# Tuning a minibinder against a Labrys DUF982 protein

The target is a DUF982 domain-containing protein from Labrys.

Target sequence: MDKRNIMDTLPWSRPVQFETDVGSHRVLVSTEEAFHYLLNNWPSIPRPRFFDAKRACLDVLAGTGEPEDARTAFIAVCEEAHVHVTQ

Starting binder sequence: MSEEEELRRIIRELRELVVRAGENGERYVYILEELVSEGRFALARRIARLYRRALEEELRRRLERRRR

Structure prediction before any mutation:
Amino acid sequence: MDKRNIMDTLPWSRPVQFETDVGSHRVLVSTEEAFHYLLNNWPSIPRPRFFDAKRACLDVLAGTGEPEDARTAFIAVCEEAHVHVTQ
Amino acid sequence: MSEEEELRRIIRELRELVVRAGENGERYVYILEELVSEGRFALARRIARLYRRALEEELRRRLERRRR
Repeated sequence: MDKRNIMDTLPWSRPVQFETDVGSHRVLVSTEEAFHYLLNNWPSIPRPRFFDAKRACLDVLAGTGEPEDARTAFIAVCEEAHVHVTQ
Repeated sequence: MSEEEELRRIIRELRELVVRAGENGERYVYILEELVSEGRFALARRIARLYRRALEEELRRRLERRRR
């Protein structure tokens, strides 16, 4: 058994799977992963849901936000960008 | 010696690492600088650590991706 400190990066209760390119999918399991994805895949024209998701993720990382809210906000980014999310 | 000065130094080091990793890290740097200007040093430090870890993983992957 690995002695990794899982409590510092608790995963979401339900992952988010979404399409990144035709035939390519990404699975995110935590707020940290979602935050990293948003910053590495920053759109050239950011829309409102992108900024909402960034704030929600920052709140979770600061300890004042709920991880489920960040998950919901990330899904809204996908919907705003017309990206298919697998439930 | 101040937390602000220490964090700005960390951000400068991250900029150098970003270039070496071949990453587009301007967005991370922008957020870190914004947090520092708002006095949110603990959060800035956490995000800087998160980003440094991601950059080190990317560098490791590039070294391991030897093409034959």

All structures and binding outcomes here are computed predictions, not experimental measurements.

1. How does the R27K variant bind compared with the starting design? It is predicted to bind more weakly. R27, on the binder's second helix, rests against target W42, and with lysine there the binder cannot be placed reliably. Lysine keeps the positive charge, so the loss may reflect arginine's longer reach or its flat guanidinium group, which suits an aromatic neighbor.

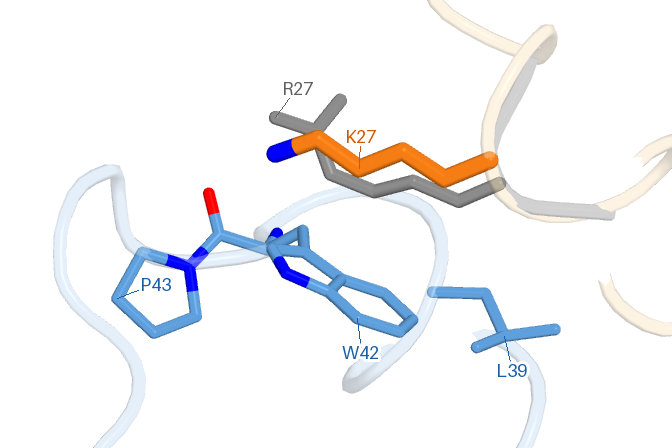
R27K overlaid on the earlier design's pose, with the old side chain in gray, the new one in orange, and target L39, W42 and P43 in blue. These views use one predicted model apiece and draw its polar contacts as dashes; the description keeps to bonds found in a majority of the models.

2. Does R46F damage the interface? Yes, predicted binding suffers. R46, on the binder's third helix, lies against target L61 and hydrogen bonds to its backbone. A phenylalanine side chain cannot make that bond, which may be why the variant has no convincing bound arrangement.

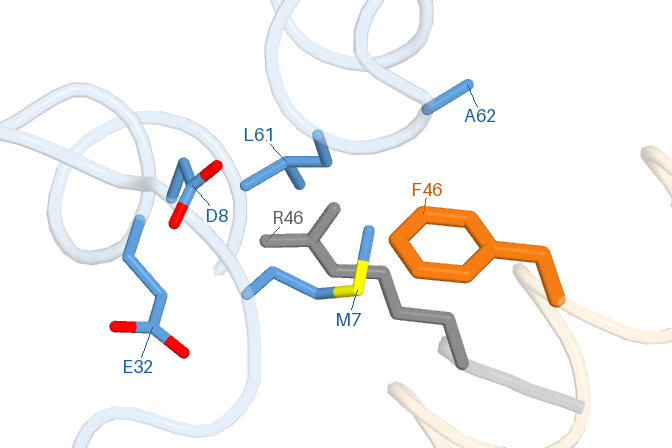
R46F with target M7, D8, E32, L61 and A62.

3. Can I47W be regarded as beneficial for engaging the target? No, it is predicted to be detrimental. I47, on the binder's third helix, makes a hydrophobic contact with target F35. With tryptophan the binder's placement becomes uncertain, perhaps because the double ring is too bulky for the space.

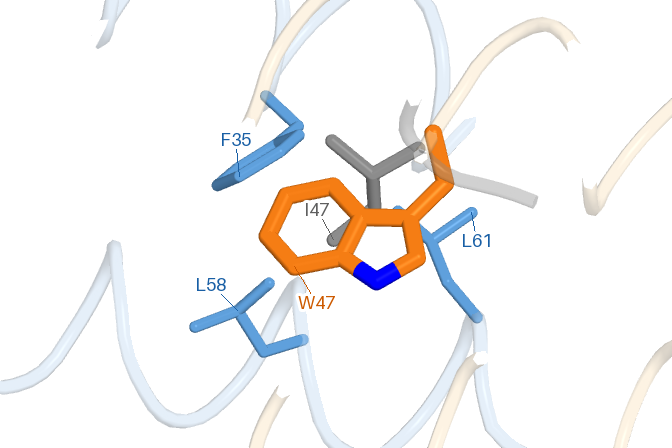
I47W beside target F35, L58 and L61.

4. How does I47T compare with the best design so far, still the starting sequence? Its modelled binding is weaker, and no dependable complex emerges. Threonine branches as isoleucine does, but it is shorter and carries a hydroxyl group. That polar group is probably a poor partner for the ring of target F35.

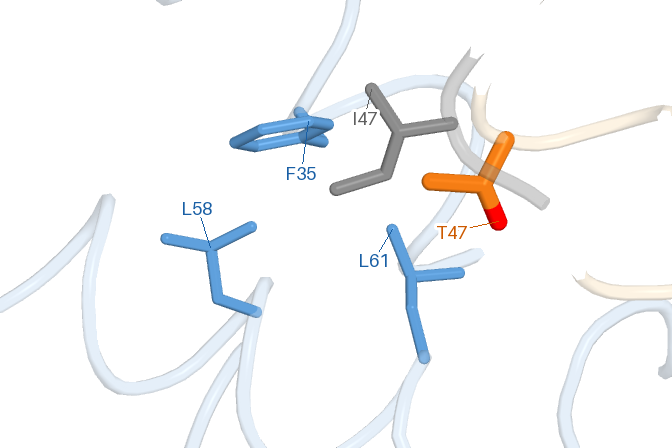
I47T beside target F35, L58 and L61.

5. Does I31A harm the interface? Yes, binding is expected to suffer. I31, on the binder's second helix, sits against target L39 and K54, whereas the alanine variant has no well-defined position on the target. A lone methyl group may be too small to fill the space between the two proteins.

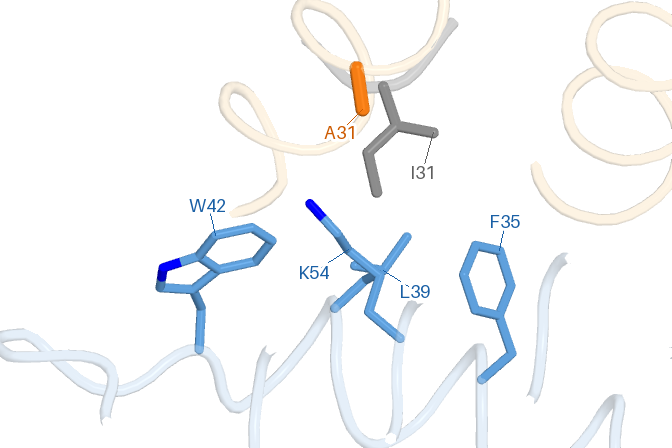
I31A overlaid on the earlier design's pose, with target F35, L39, W42 and K54.

6. Is L43P good for binding? No, the prediction is that it hurts. L43, on the binder's third helix, touches target L61 and A62, and after the mutation the complex is too uncertain to read. Proline offers less hydrophobic surface and tends to disrupt helices, and either effect could be responsible.

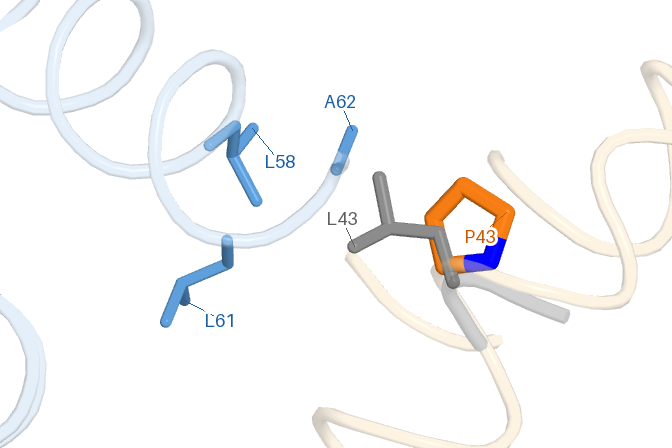
L43P overlaid on the earlier design's pose, with target L58, L61 and A62.

7. How well does the L43F variant bind? It is computed to bind more weakly than the best design so far. Leucine's contacts with target L61 and A62 give way to an unreliable fit. Phenylalanine is hydrophobic and can sit in a helix, so this spot seems to care about size and shape too.

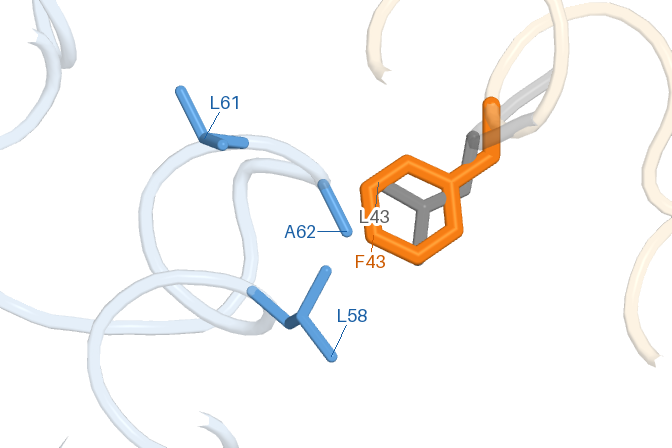
L43F near target L58, L61 and A62.

8. Does L50F weaken the interface? No, predicted binding holds at about the same level. L50, on the binder's third helix, leans on target E32. Phenylalanine keeps that contact and adds target H36, while binder I31 loses touch with target K54. The gain and loss may offset each other, and the starting sequence remains the best design so far.

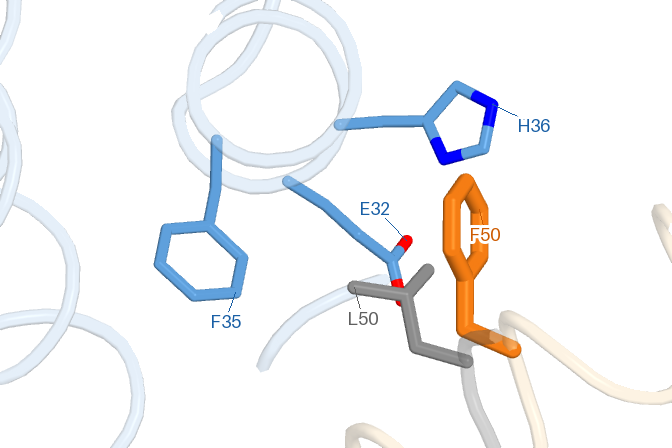
L50F with target E32, F35 and H36.

9. Can A54Y be considered helpful? Yes, it is predicted to be beneficial. A54, on the binder's third helix, only grazes target H36, while tyrosine is long enough to settle against it. Binder R53 also gains a salt bridge with target E32. The aromatic contact and the charge pair plausibly both help, and A54Y is carried forward.

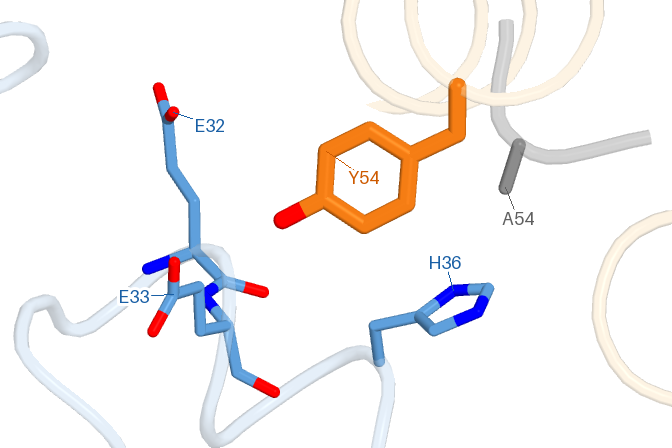
A54Y with target E32, E33 and H36.

10. How does adding L50I affect binding relative to the best design so far? The variant is predicted to bind much more tightly. Isoleucine keeps leucine's contact with target E32 and also reaches target L61. The two side chains are the same size but branch at different points, so the gain probably comes from a better-shaped hydrophobic fit. L50I is kept alongside A54Y.

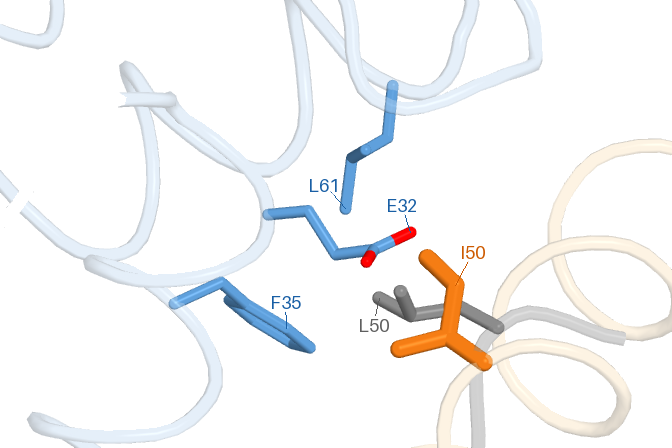
L50I with target E32, F35 and L61.

11. Does Y54W damage the interface? Yes, modelled binding suffers. Tryptophan lies against target H36, as tyrosine does, and adds a hydrogen bond to target E32, but binder R46 no longer rests on target L61. The larger ring may shift the binder enough to cost more than the new bond returns. Tyrosine stays.

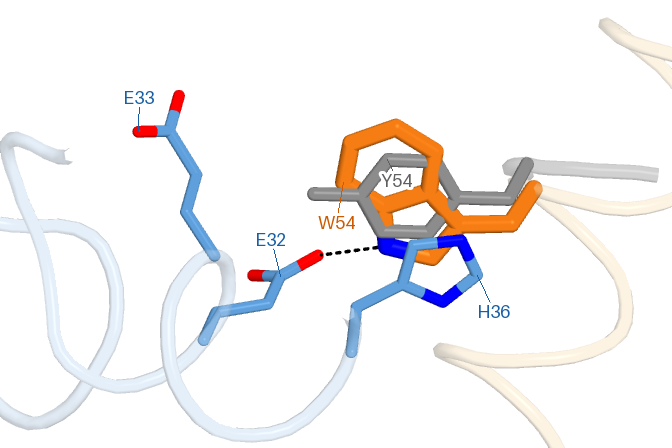
Y54W with target E32, E33 and H36.

12. Is I31M beneficial for engaging the target? No, it is predicted to be strongly detrimental. In the best design so far, binder I31 contacts target F35 and L39. Methionine keeps F35 but trades L39 for target K54 and L58. Nearby, binder R27 loses its contact with target W42, and binder Y28 loses its contact with target F35. The longer, unbranched side chain appears to unsettle the fit of the second helix.

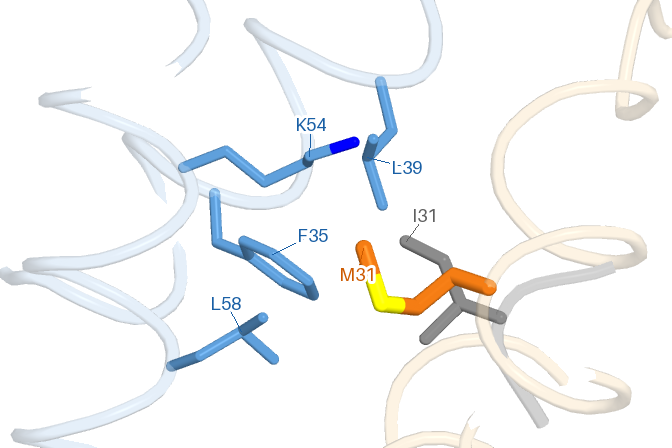
I31M among target F35, L39, K54 and L58.

13. How does R46V/I47H compare with the best design so far? Its computed binding is far weaker, with no trustworthy placement on the target. Before the mutations, binder R46 touches target L61 and hydrogen bonds to the backbones of target D8 and L61, while binder I47 meets target F35. Valine's side chain cannot form those bonds, and histidine brings a polar ring to a hydrophobic contact. Either could hurt, and this trial cannot divide the blame.

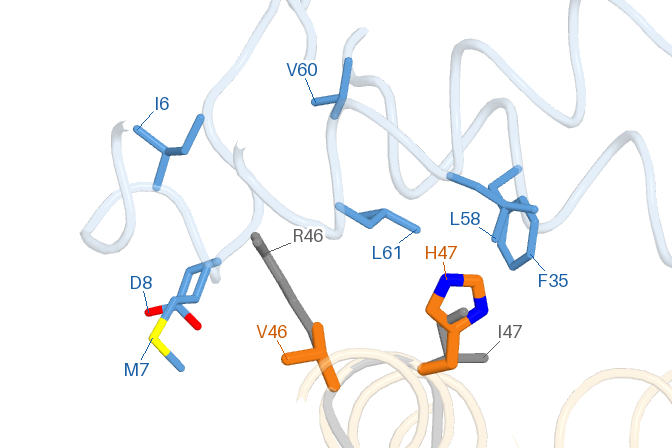
R46V/I47H overlaid on the earlier design's pose, with target residues including D8, F35, L58 and L61.

14. Does R46M hurt the interface? Yes, binding is expected to decline. Methionine preserves the contact with target L61 but gives up the hydrogen bonds to the backbones of target D8 and L61. This suggests that a long side chain is not enough here, and that arginine's charged, hydrogen-bonding tip matters.

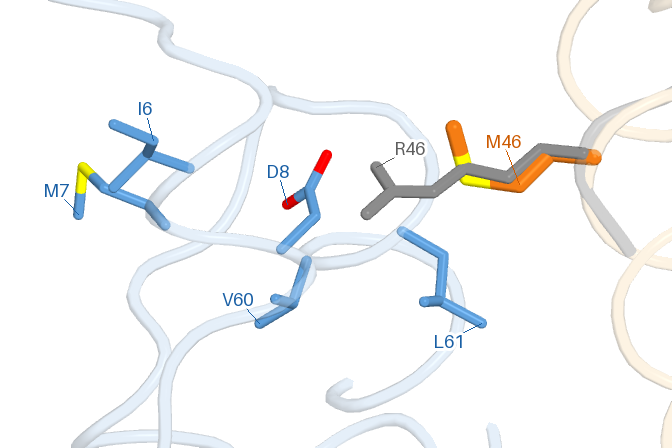
R46M with target I6, M7, D8, V60 and L61.

15. Can I31V/I47V be regarded as beneficial? Yes, the predicted benefit is large. Each mutation trims one carbon while keeping a branched, hydrophobic side chain. Binder V31 retains target L39 and exchanges target F35 for K54 and L58, while binder V47 still meets F35. Binder R27 stops resting on target W42 and instead hydrogen bonds to the backbones of target L38, W42 and S44. The smaller side chains may let the helices seat more snugly, though neither mutation is tested alone, so the credit belongs to the pair. Both are carried forward.

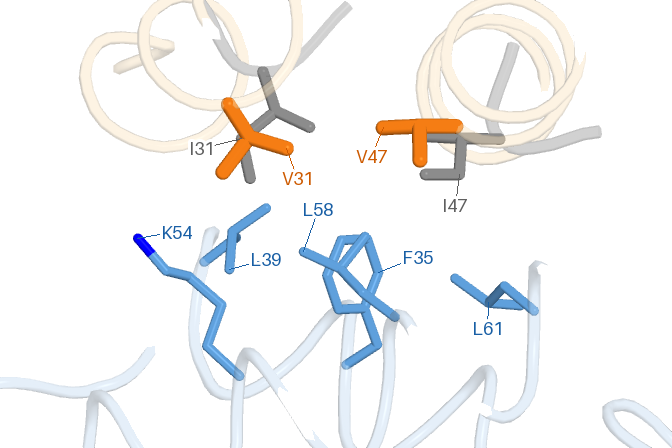
I31V/I47V with target F35, L39, K54, L58 and L61.

16. How does the I50A variant bind compared with the best design so far? It is predicted to bind much more weakly. Alanine still touches target E32 but loses target L61. Binder V31 also parts from target K54 and L58, and binder R46 swaps a backbone hydrogen bond with target N5 for one with target A62. Isoleucine's bulk seems to support the fit well beyond its own contacts, and it stays.

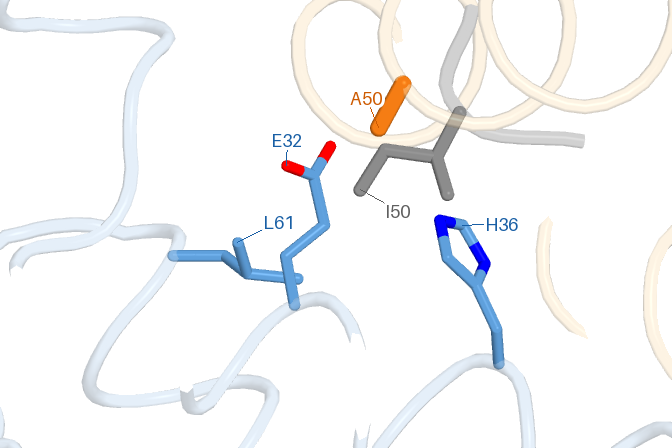
I50A with target E32, H36 and L61.

The best design overall comes from trial 15. It carries I31V/I47V/L50I/A54Y, is predicted to bind far better than the start, and has a confidently modelled interface.

Final binder sequence: MSEEEELRRIIRELRELVVRAGENGERYVYVLEELVSEGRFALARRVARIYRRYLEEELRRRLERRRR

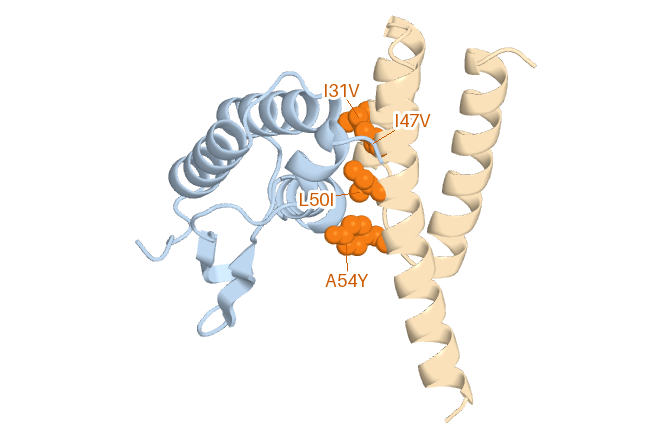
The whole final complex, with the target in pale blue, the binder in pale orange and the side chains that differ from the start as orange spheres.

So what does this target want from a binder? The predictions favor compact, branched hydrophobic side chains against the patch formed by target F35, L39, L58 and L61. On the binder, that means valines at 31 and 47 together, leucine at 43, and isoleucine at 50, the only residue tried there that reaches target L61.

Around that core, the predictions favor arginine at binder positions 27 and 46, where it can hydrogen bond to the target's backbone. In the final design, binder R46 also forms a salt bridge with target D8. Tyrosine is preferred at binder position 54, joining binder Y28 and Y51 around target H36. Binder R53 pairs with target E32, and binder E23 hydrogen bonds to target N40, although no trial varies positions 23, 28, 51 or 53.

The predictions argue against replacing either of the arginines at 27 and 46, and against shrinking 31 or 50 to alanine. They also disfavor methionine at 31, proline or phenylalanine at 43, a polar or bulky residue at 47, and tryptophan at 54. An added contact can come with losses elsewhere, so the favored side chain is one that fits its own site while letting the rest of the interface stay engaged.